Nanobody design against a HicB family antitoxin

The target, a type II toxin-antitoxin system HicB family antitoxin from Actinomycetota (possibly one domain of it): MFDVVIVAESEGGYSVFVPELPSVATQGETIEEARTNAQEAIEGYLEVMHEDGLPIPSVHRDRVAVHAA

The starting nanobody (VHH): QVQLQESGGGLVQPGGSLRLSCAASGSSGSPNLMGWYRQPPGKQREWVATIDLFGSPEYADSVKGRFAISRDNAKNTVYLQMNDLKPEDTAVYYCNALVGRDRSWGQGTQVTVSS

The two are predicted to dock like this:
């Protein structure tokens, strides 16, 4: 199970980012297509990294406080 | 279907340099990974370098500091700058690209390092 972030683009369509796998990004014309493409991209990436014995980068996630303008 | 076209191989003296290129066609999107692998004579194919969609590279220990991978996402092209070449770098170099679940390979380009 991997988190995905789906972003609506101003020029249309959706971009997808995978916080746990920063090297992976994809897109779709609809949210449903974006989810399907993300699953395929994640699975492909993990298969290659496993088959070739390549390390997956460690990821740290955090929160920061910001001041409102 | 992604199709890969490699170029830039050749014969070079030890200490010399070559730049390999590999253009991907037949896909509307940029590959999440592009990379270079090589098969030395009589040996299995081995990983050389990969570069992700955002330009972050990784290298095998045997080539760190001598080889540099880069990509041009507008052209879907990956490059391998090979400096300080050694006889043990002699191999057929293969381009690789990953789009979704589909992994594609080029036909290979020969690099020969000999005095």

The site spans a target helix bearing acidic E40, E43, E47, E51 and D52 around a largely nonpolar patch at G44, Y45 and V48, together with the S23 loop and the strand residues S15, F17 and A25 to Q27. Numbering is sequential along each chain and follows no antibody scheme. All structures and binding outcomes here are in silico predictions, not measurements.

At the start, the binder's CDR3 lies along the helix, with L98 on the nonpolar patch and R101 and R103 in salt bridges. In CDR1, N32 hydrogen bonds to the backbone of target A25 and L33 meets target Y45. In CDR2, D52 and F54 flank target S23. Framework Y37 hydrogen bonds to target D52, and framework W47 rests against target L54. Every mutation is in the binder, and each mutant is built on the running best, initially the starting design.

R101I + R103T has a predicted consequence for complex formation: a large loss. Binder R101 pairs with target E43, while R103 pairs with target E51 and D52 and leans on V48. The mutant cannot be placed with confidence. Losing both positive charges opposite an acidic helix is a likely cause, though their shares cannot be separated.

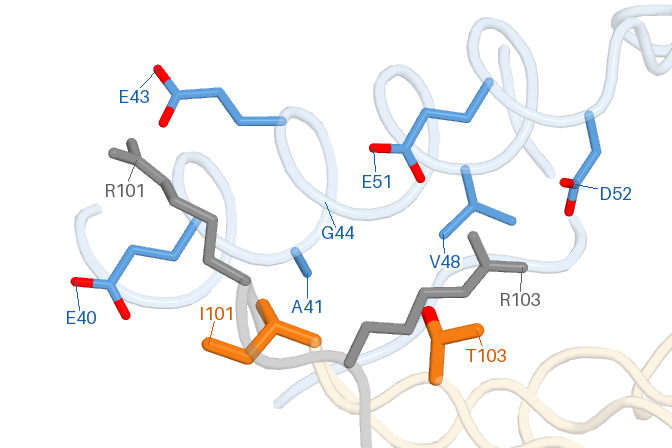
R101I + R103T near target E43, V48, E51 and D52, with old side chains gray, new ones orange and target residues blue. Here and below, any dashes link polar atoms that lie close in one sampled model; the description keeps to bonds found in a majority of the models.

In the F54M + L98F mutant, the binder's modelled hold is much weaker. Binder F54 covers target S23 and A25, and L98 sits against target G44, Y45 and V48. No reliable complex emerges with the replacements. Both remain hydrophobic, which suggests that shape matters at one or both positions.

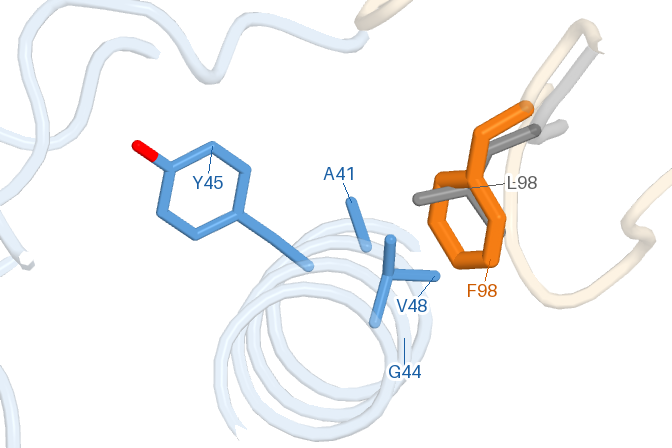
L98F beside target A41, G44, Y45 and V48.

D52W + G100R vs. the running best: predicted to be much weaker. Binder D52 hydrogen bonds to target S23, and G100 only grazes target E40, A41 and G44. Two small residues become very large, so crowding is plausible, but the mutant's placement is too uncertain to show it.

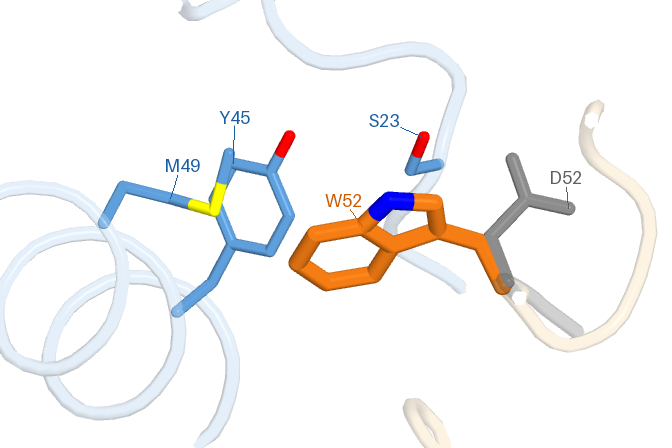
D52W, laid onto the earlier design's pose, near target S23, Y45 and M49.

G29R makes essentially no difference to predicted complex formation. Binder G29 has no steady contact, whereas arginine reaches target E40 to form a salt bridge. An exposed ion pair may barely repay the cost of shedding water and ordering a long side chain. The starting design stays.

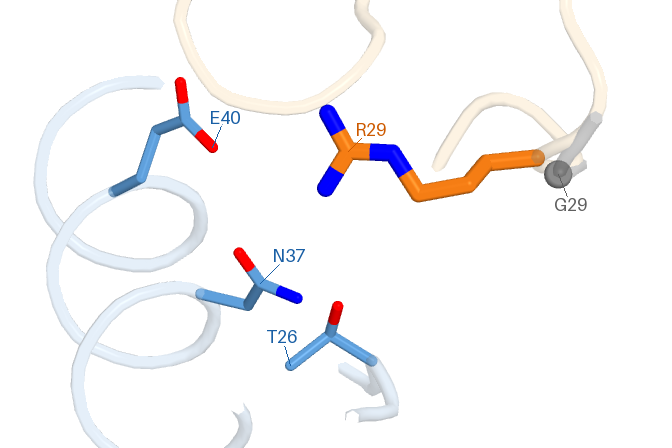
G29R near target T26, N37 and E40.

In the L98V + G100Y mutant, the predicted hold is far weaker, and no dependable pose is found. Valine may be too short to reach the target's G44, Y45 and V48 as leucine does, and tyrosine may not fit where glycine skims the helix. Either could account for the loss.

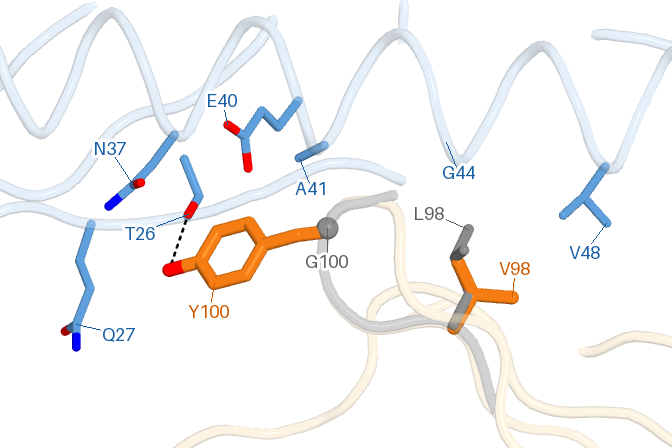
L98V + G100Y beside target E40, A41, G44 and V48.

L33R + D52N vs. the running best: stronger in the prediction. Binder R33 keeps leucine's contact with target Y45. Where aspartate bonded to target S23, N52 bonds to that residue's backbone and also touches A25. Neighboring contacts shift: binder L53 gains target T26 and Q27, F54 trades target S23 for S15, and N32 loses its bond to target A25. Both mutations make the binder more positive, which may suit this acidic target, but neither can be credited alone. This mutant becomes the running best.

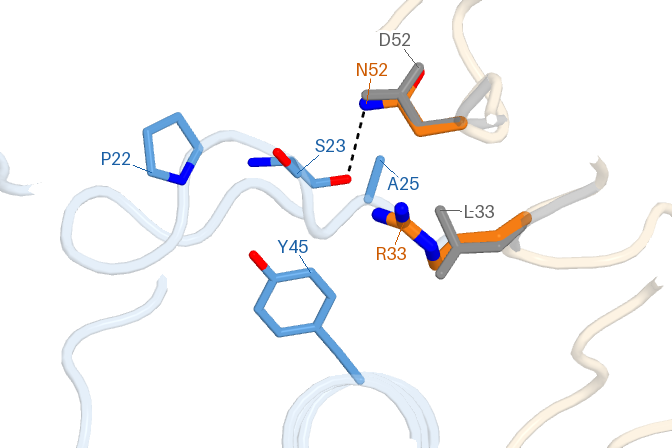
L33R + D52N near target P22, S23, A25 and Y45, with the old binder laid onto the new pose.

N32S + R101S brings a large predicted loss in complex formation. Position 32 makes only glancing contacts before and after. Binder R101, which now lies against target E40 and E43 and bridges to E43 and E47, gives way to a serine that hardly reaches the helix. The lost salt bridges are the likelier cause, although the mutations are not separated.

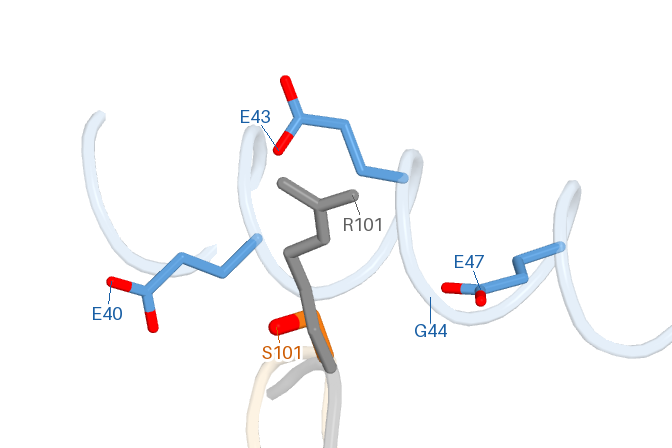
R101S opposite target E40, E43, G44 and E47.

In the N32D + R33Q mutant, the computed hold is about unchanged. Binder D32 turns a faint contact with target T26 into a hydrogen bond. Q33 bonds to the backbone of target S23 but gives up arginine's contact with Y45, and binder L98 loses target G44. Gains and losses may cancel, and the mutant is not kept.

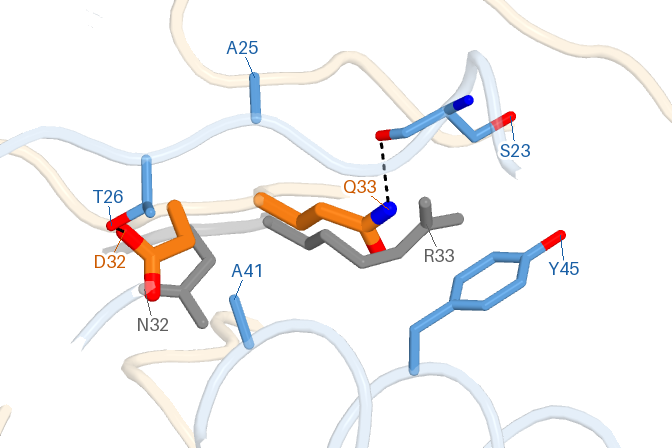
N32D + R33Q near target S23, A25, T26 and Y45.

R101Y vs. the running best: predicted to be weaker. Tyrosine still lies against target E40 and E43 and hydrogen bonds to E43, while binder N32 gains a bond to target T26. The salt bridges to target E43 and E47 are gone, however. With similar packing retained, this single mutation points to the value of the positive charge.

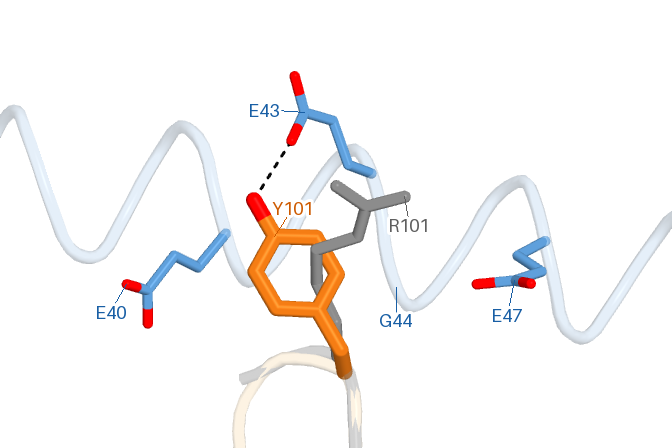
R101Y opposite target E40, E43, G44 and E47.

R33K causes a large loss in modelled complex formation. Binder R33 rests against target Y45, whereas the lysine mutant has no trustworthy pose. Charge is conserved, so it cannot be the whole explanation. Arginine's flat, hydrogen-bonding end may suit the spot, but the contacts do not explain why lysine fares so poorly where leucine and glutamine are tolerated.

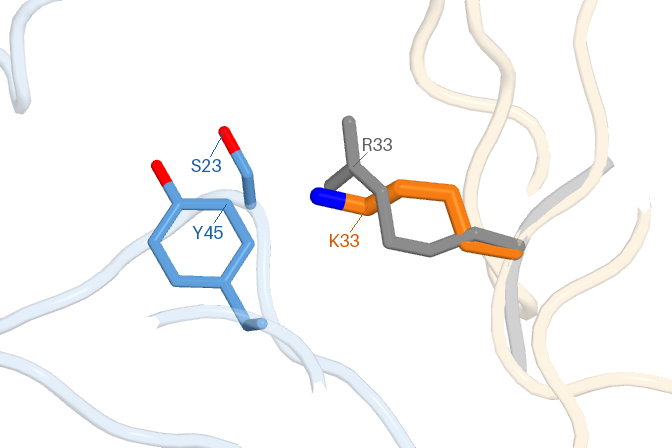
R33K, laid onto the earlier design's pose, near target S23 and Y45.

In the N32D mutant, the binder's predicted hold is stronger. Asparagine only brushes target A25, T26 and A41, while aspartate settles against T26 and hydrogen bonds to it. A carboxylate is a good acceptor, which probably explains the gain. Since N32D + R33Q merely broke even, glutamine at 33 appears to cost what aspartate adds. N32D joins the running best.

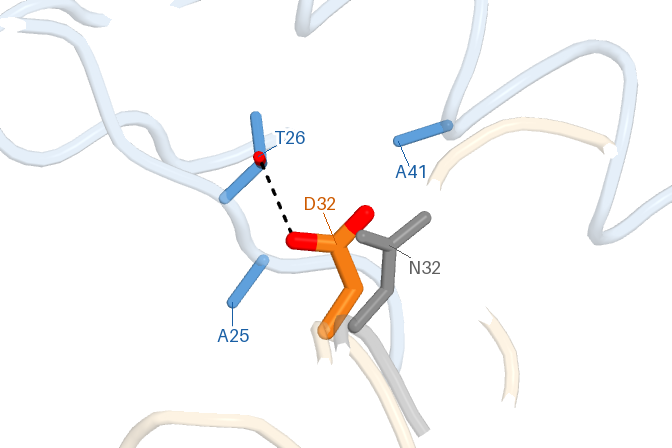
N32D beside target A25, T26 and A41.

G100D vs. the running best: much weaker in the model. Where glycine skims target E40, A41 and G44, aspartate puts a negative charge close to E40. A new hydrogen bond from binder E58 to target S23 does not compensate. Repulsion is a likely contributor, and the earlier mutants with arginine or tyrosine here suggest that room may also be limited.

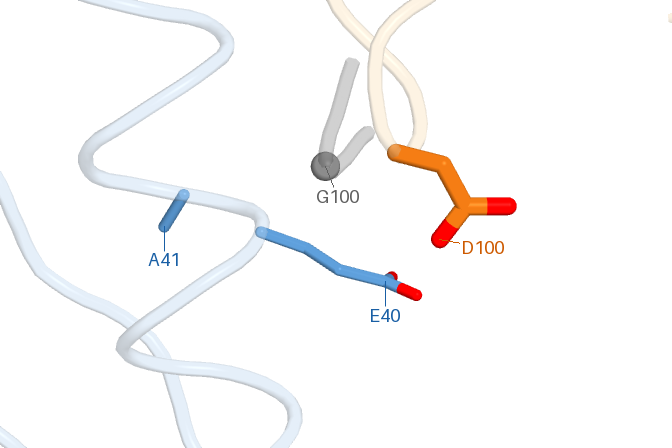
G100D beside target E40 and A41.

L53V leaves predicted complex formation about the same. Valine keeps leucine's contacts with target T26 and Q27 and adds A25. Binder F54 also reaches target Q27, and binder E58 bonds to target S23. The extra contacts bring no clear benefit, so the running best retains leucine.

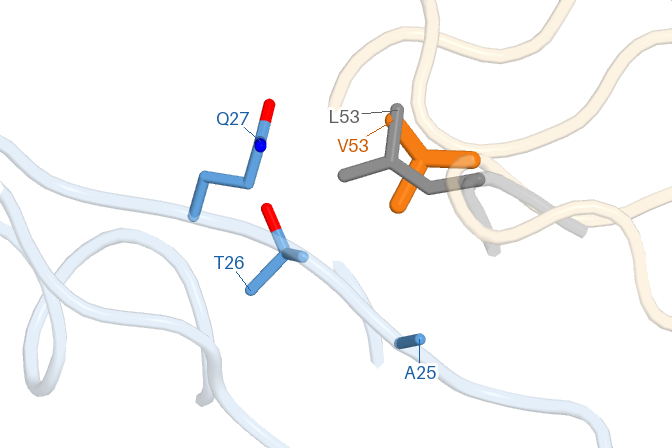
L53V against target A25, T26 and Q27.

In the R33P + F54V mutant, the expected hold is much weaker, with no credible complex. Binder R33 by now bonds to both the backbone and side chain of target S23 while touching Y45, and F54 covers target S15, F17 and A25. Proline cannot donate those bonds and valine offers far less surface than a ring, so either may be responsible.

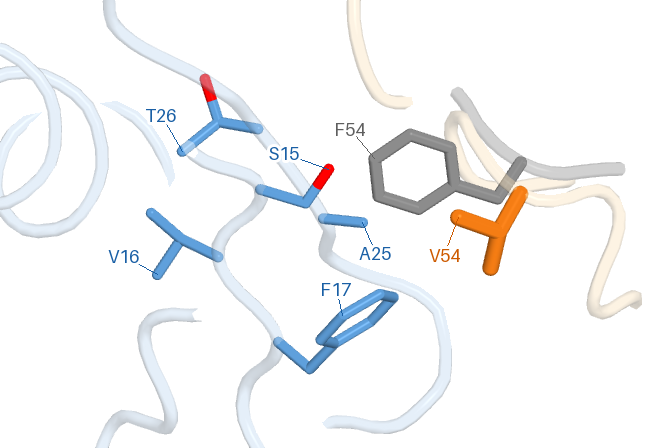
F54V near target S15, V16, F17, A25 and T26.

E58Y + R101V vs. the running best: predicted to be far weaker. Binder E58 touches target S23, and R101 bridges to target E43 and E47. The mutant's position is unresolved. The result fits the other losses seen on replacing R101, leaving the effect of tyrosine at 58 unknown.

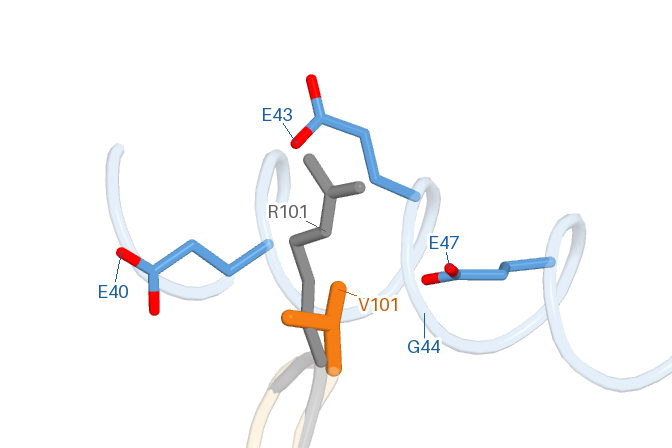
R101V, laid onto the earlier design's pose, opposite target E40, E43, G44 and E47.

D32M + F54M gives a large computed loss in complex formation, and the binder finds no convincing placement. Methionine cannot reproduce binder D32's hydrogen bond to target T26, nor F54's flat face against target S15, F17 and A25. Both mutants containing F54M fare badly, but each carries a second mutation.

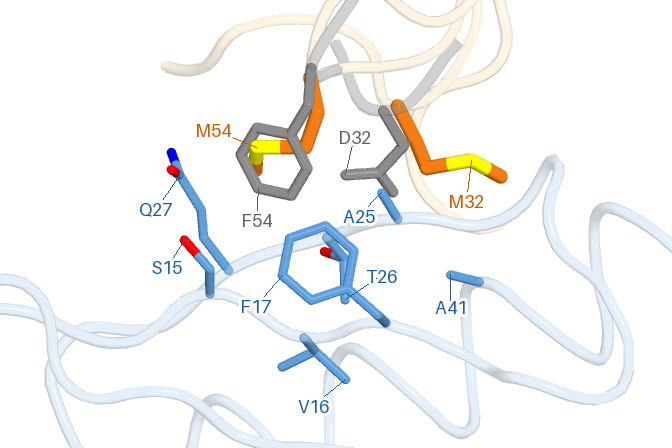
D32M + F54M near target S15, F17, A25, T26 and Q27.

In the N52Y + E58I mutant, the modelled hold is much weaker. Binder N52 bonds to the backbone of target S23 and touches A25, with E58 also against S23. The mutant yields no reliable contacts to compare. As with tryptophan earlier, a large ring at 52 may not fit, though isoleucine at 58 could contribute.

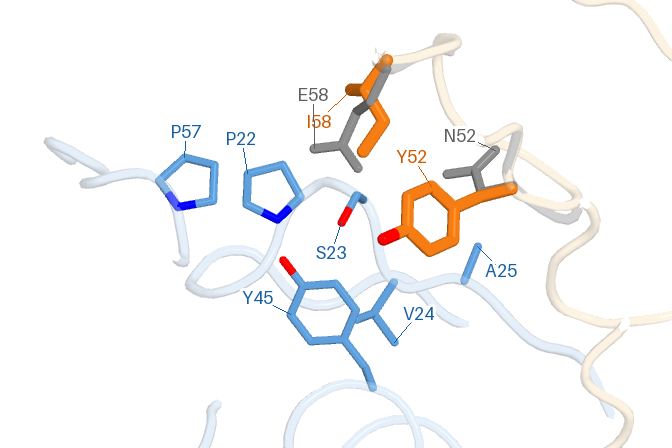
N52Y + E58I, laid onto the earlier design's pose, near target P22, S23, V24 and A25.

G29R + L53V vs. the running best: predicted to be stronger. Unlike glycine, binder R29 engages the target, this time hydrogen bonding to T26 and N37 instead of pairing with E40. V53 again adds target A25 to T26 and Q27, and binder F54 gains Q27. Each mutation was neutral alone, but G29R was tested only on the starting design. Arginine may therefore benefit from the intervening mutations, from valine, or from both. The pair is carried into the running best.

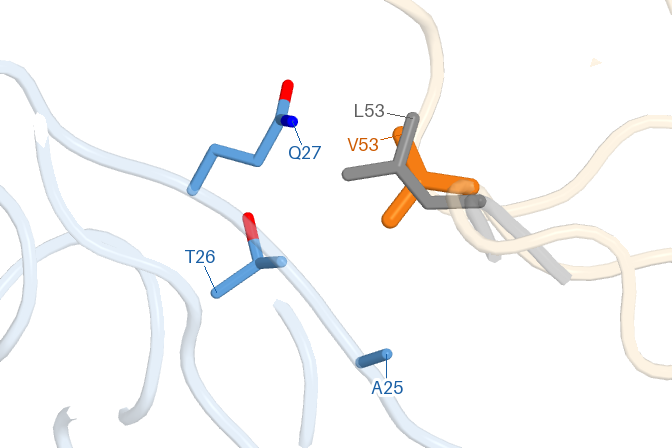
L53V against target A25, T26 and Q27.

G100F + R101I has a large loss as its predicted consequence for complex formation. Binder F100 presses against target E40, which glycine only grazed, and I101 touches target E43 and G44, but the salt bridges to E43 and E47 vanish. Hydrophobic contact seems a poor substitute for charge pairing on this acidic stretch, although bulk at 100 may also hurt.

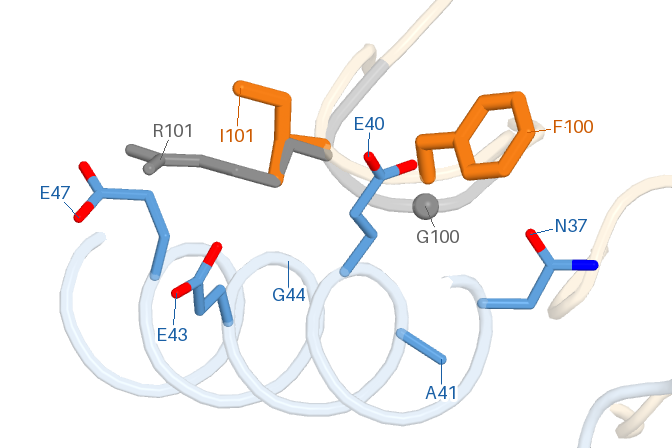
G100F + R101I opposite target E40, E43, G44 and E47.

The best design overall carries G29R + N32D + L33R + D52N + L53V. It has a confidently modelled interface and is predicted to bind far better than the start.

Its sequence: QVQLQESGGGLVQPGGSLRLSCAASGSSRSPDRMGWYRQPPGKQREWVATINVFGSPEYADSVKGRFAISRDNAKNTVYLQMNDLKPEDTAVYYCNALVGRDRSWGQGTQVTVSS

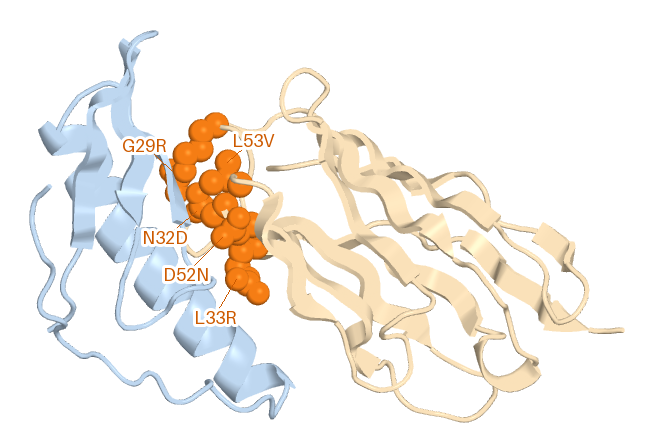
The whole final complex, with the target pale blue, the binder pale orange and side chains that differ from the start as orange spheres.

Along the target's acidic helix, the predictions favor arginine at binder 101, facing E43 and E47, and glycine at binder 100. Binder R103 pairs with target E51 and D52, and binder L98 covers target G44 and V48, though these two were changed only alongside other mutations. Framework Y37 and W47 hold their contacts with target D52 and L54 and were never varied.

At the target's loop and strands, the predictions favor well-placed hydrogen bonds: binder R33 and N52 to target S23, binder D32 to target T26, and binder R29 to target T26 and N37. Nonpolar cover comes from binder F54 over target S15, F17, A25 and Q27, with valine or leucine at 53 beside it.

The predictions argue against removing the charge at binder 101, putting an acid at 100 next to target E40, or treating lysine as a stand-in for arginine at 33. On the less direct evidence of paired mutations, they also disfavor bulky side chains at 52 or 100 and loss of the ring at 54.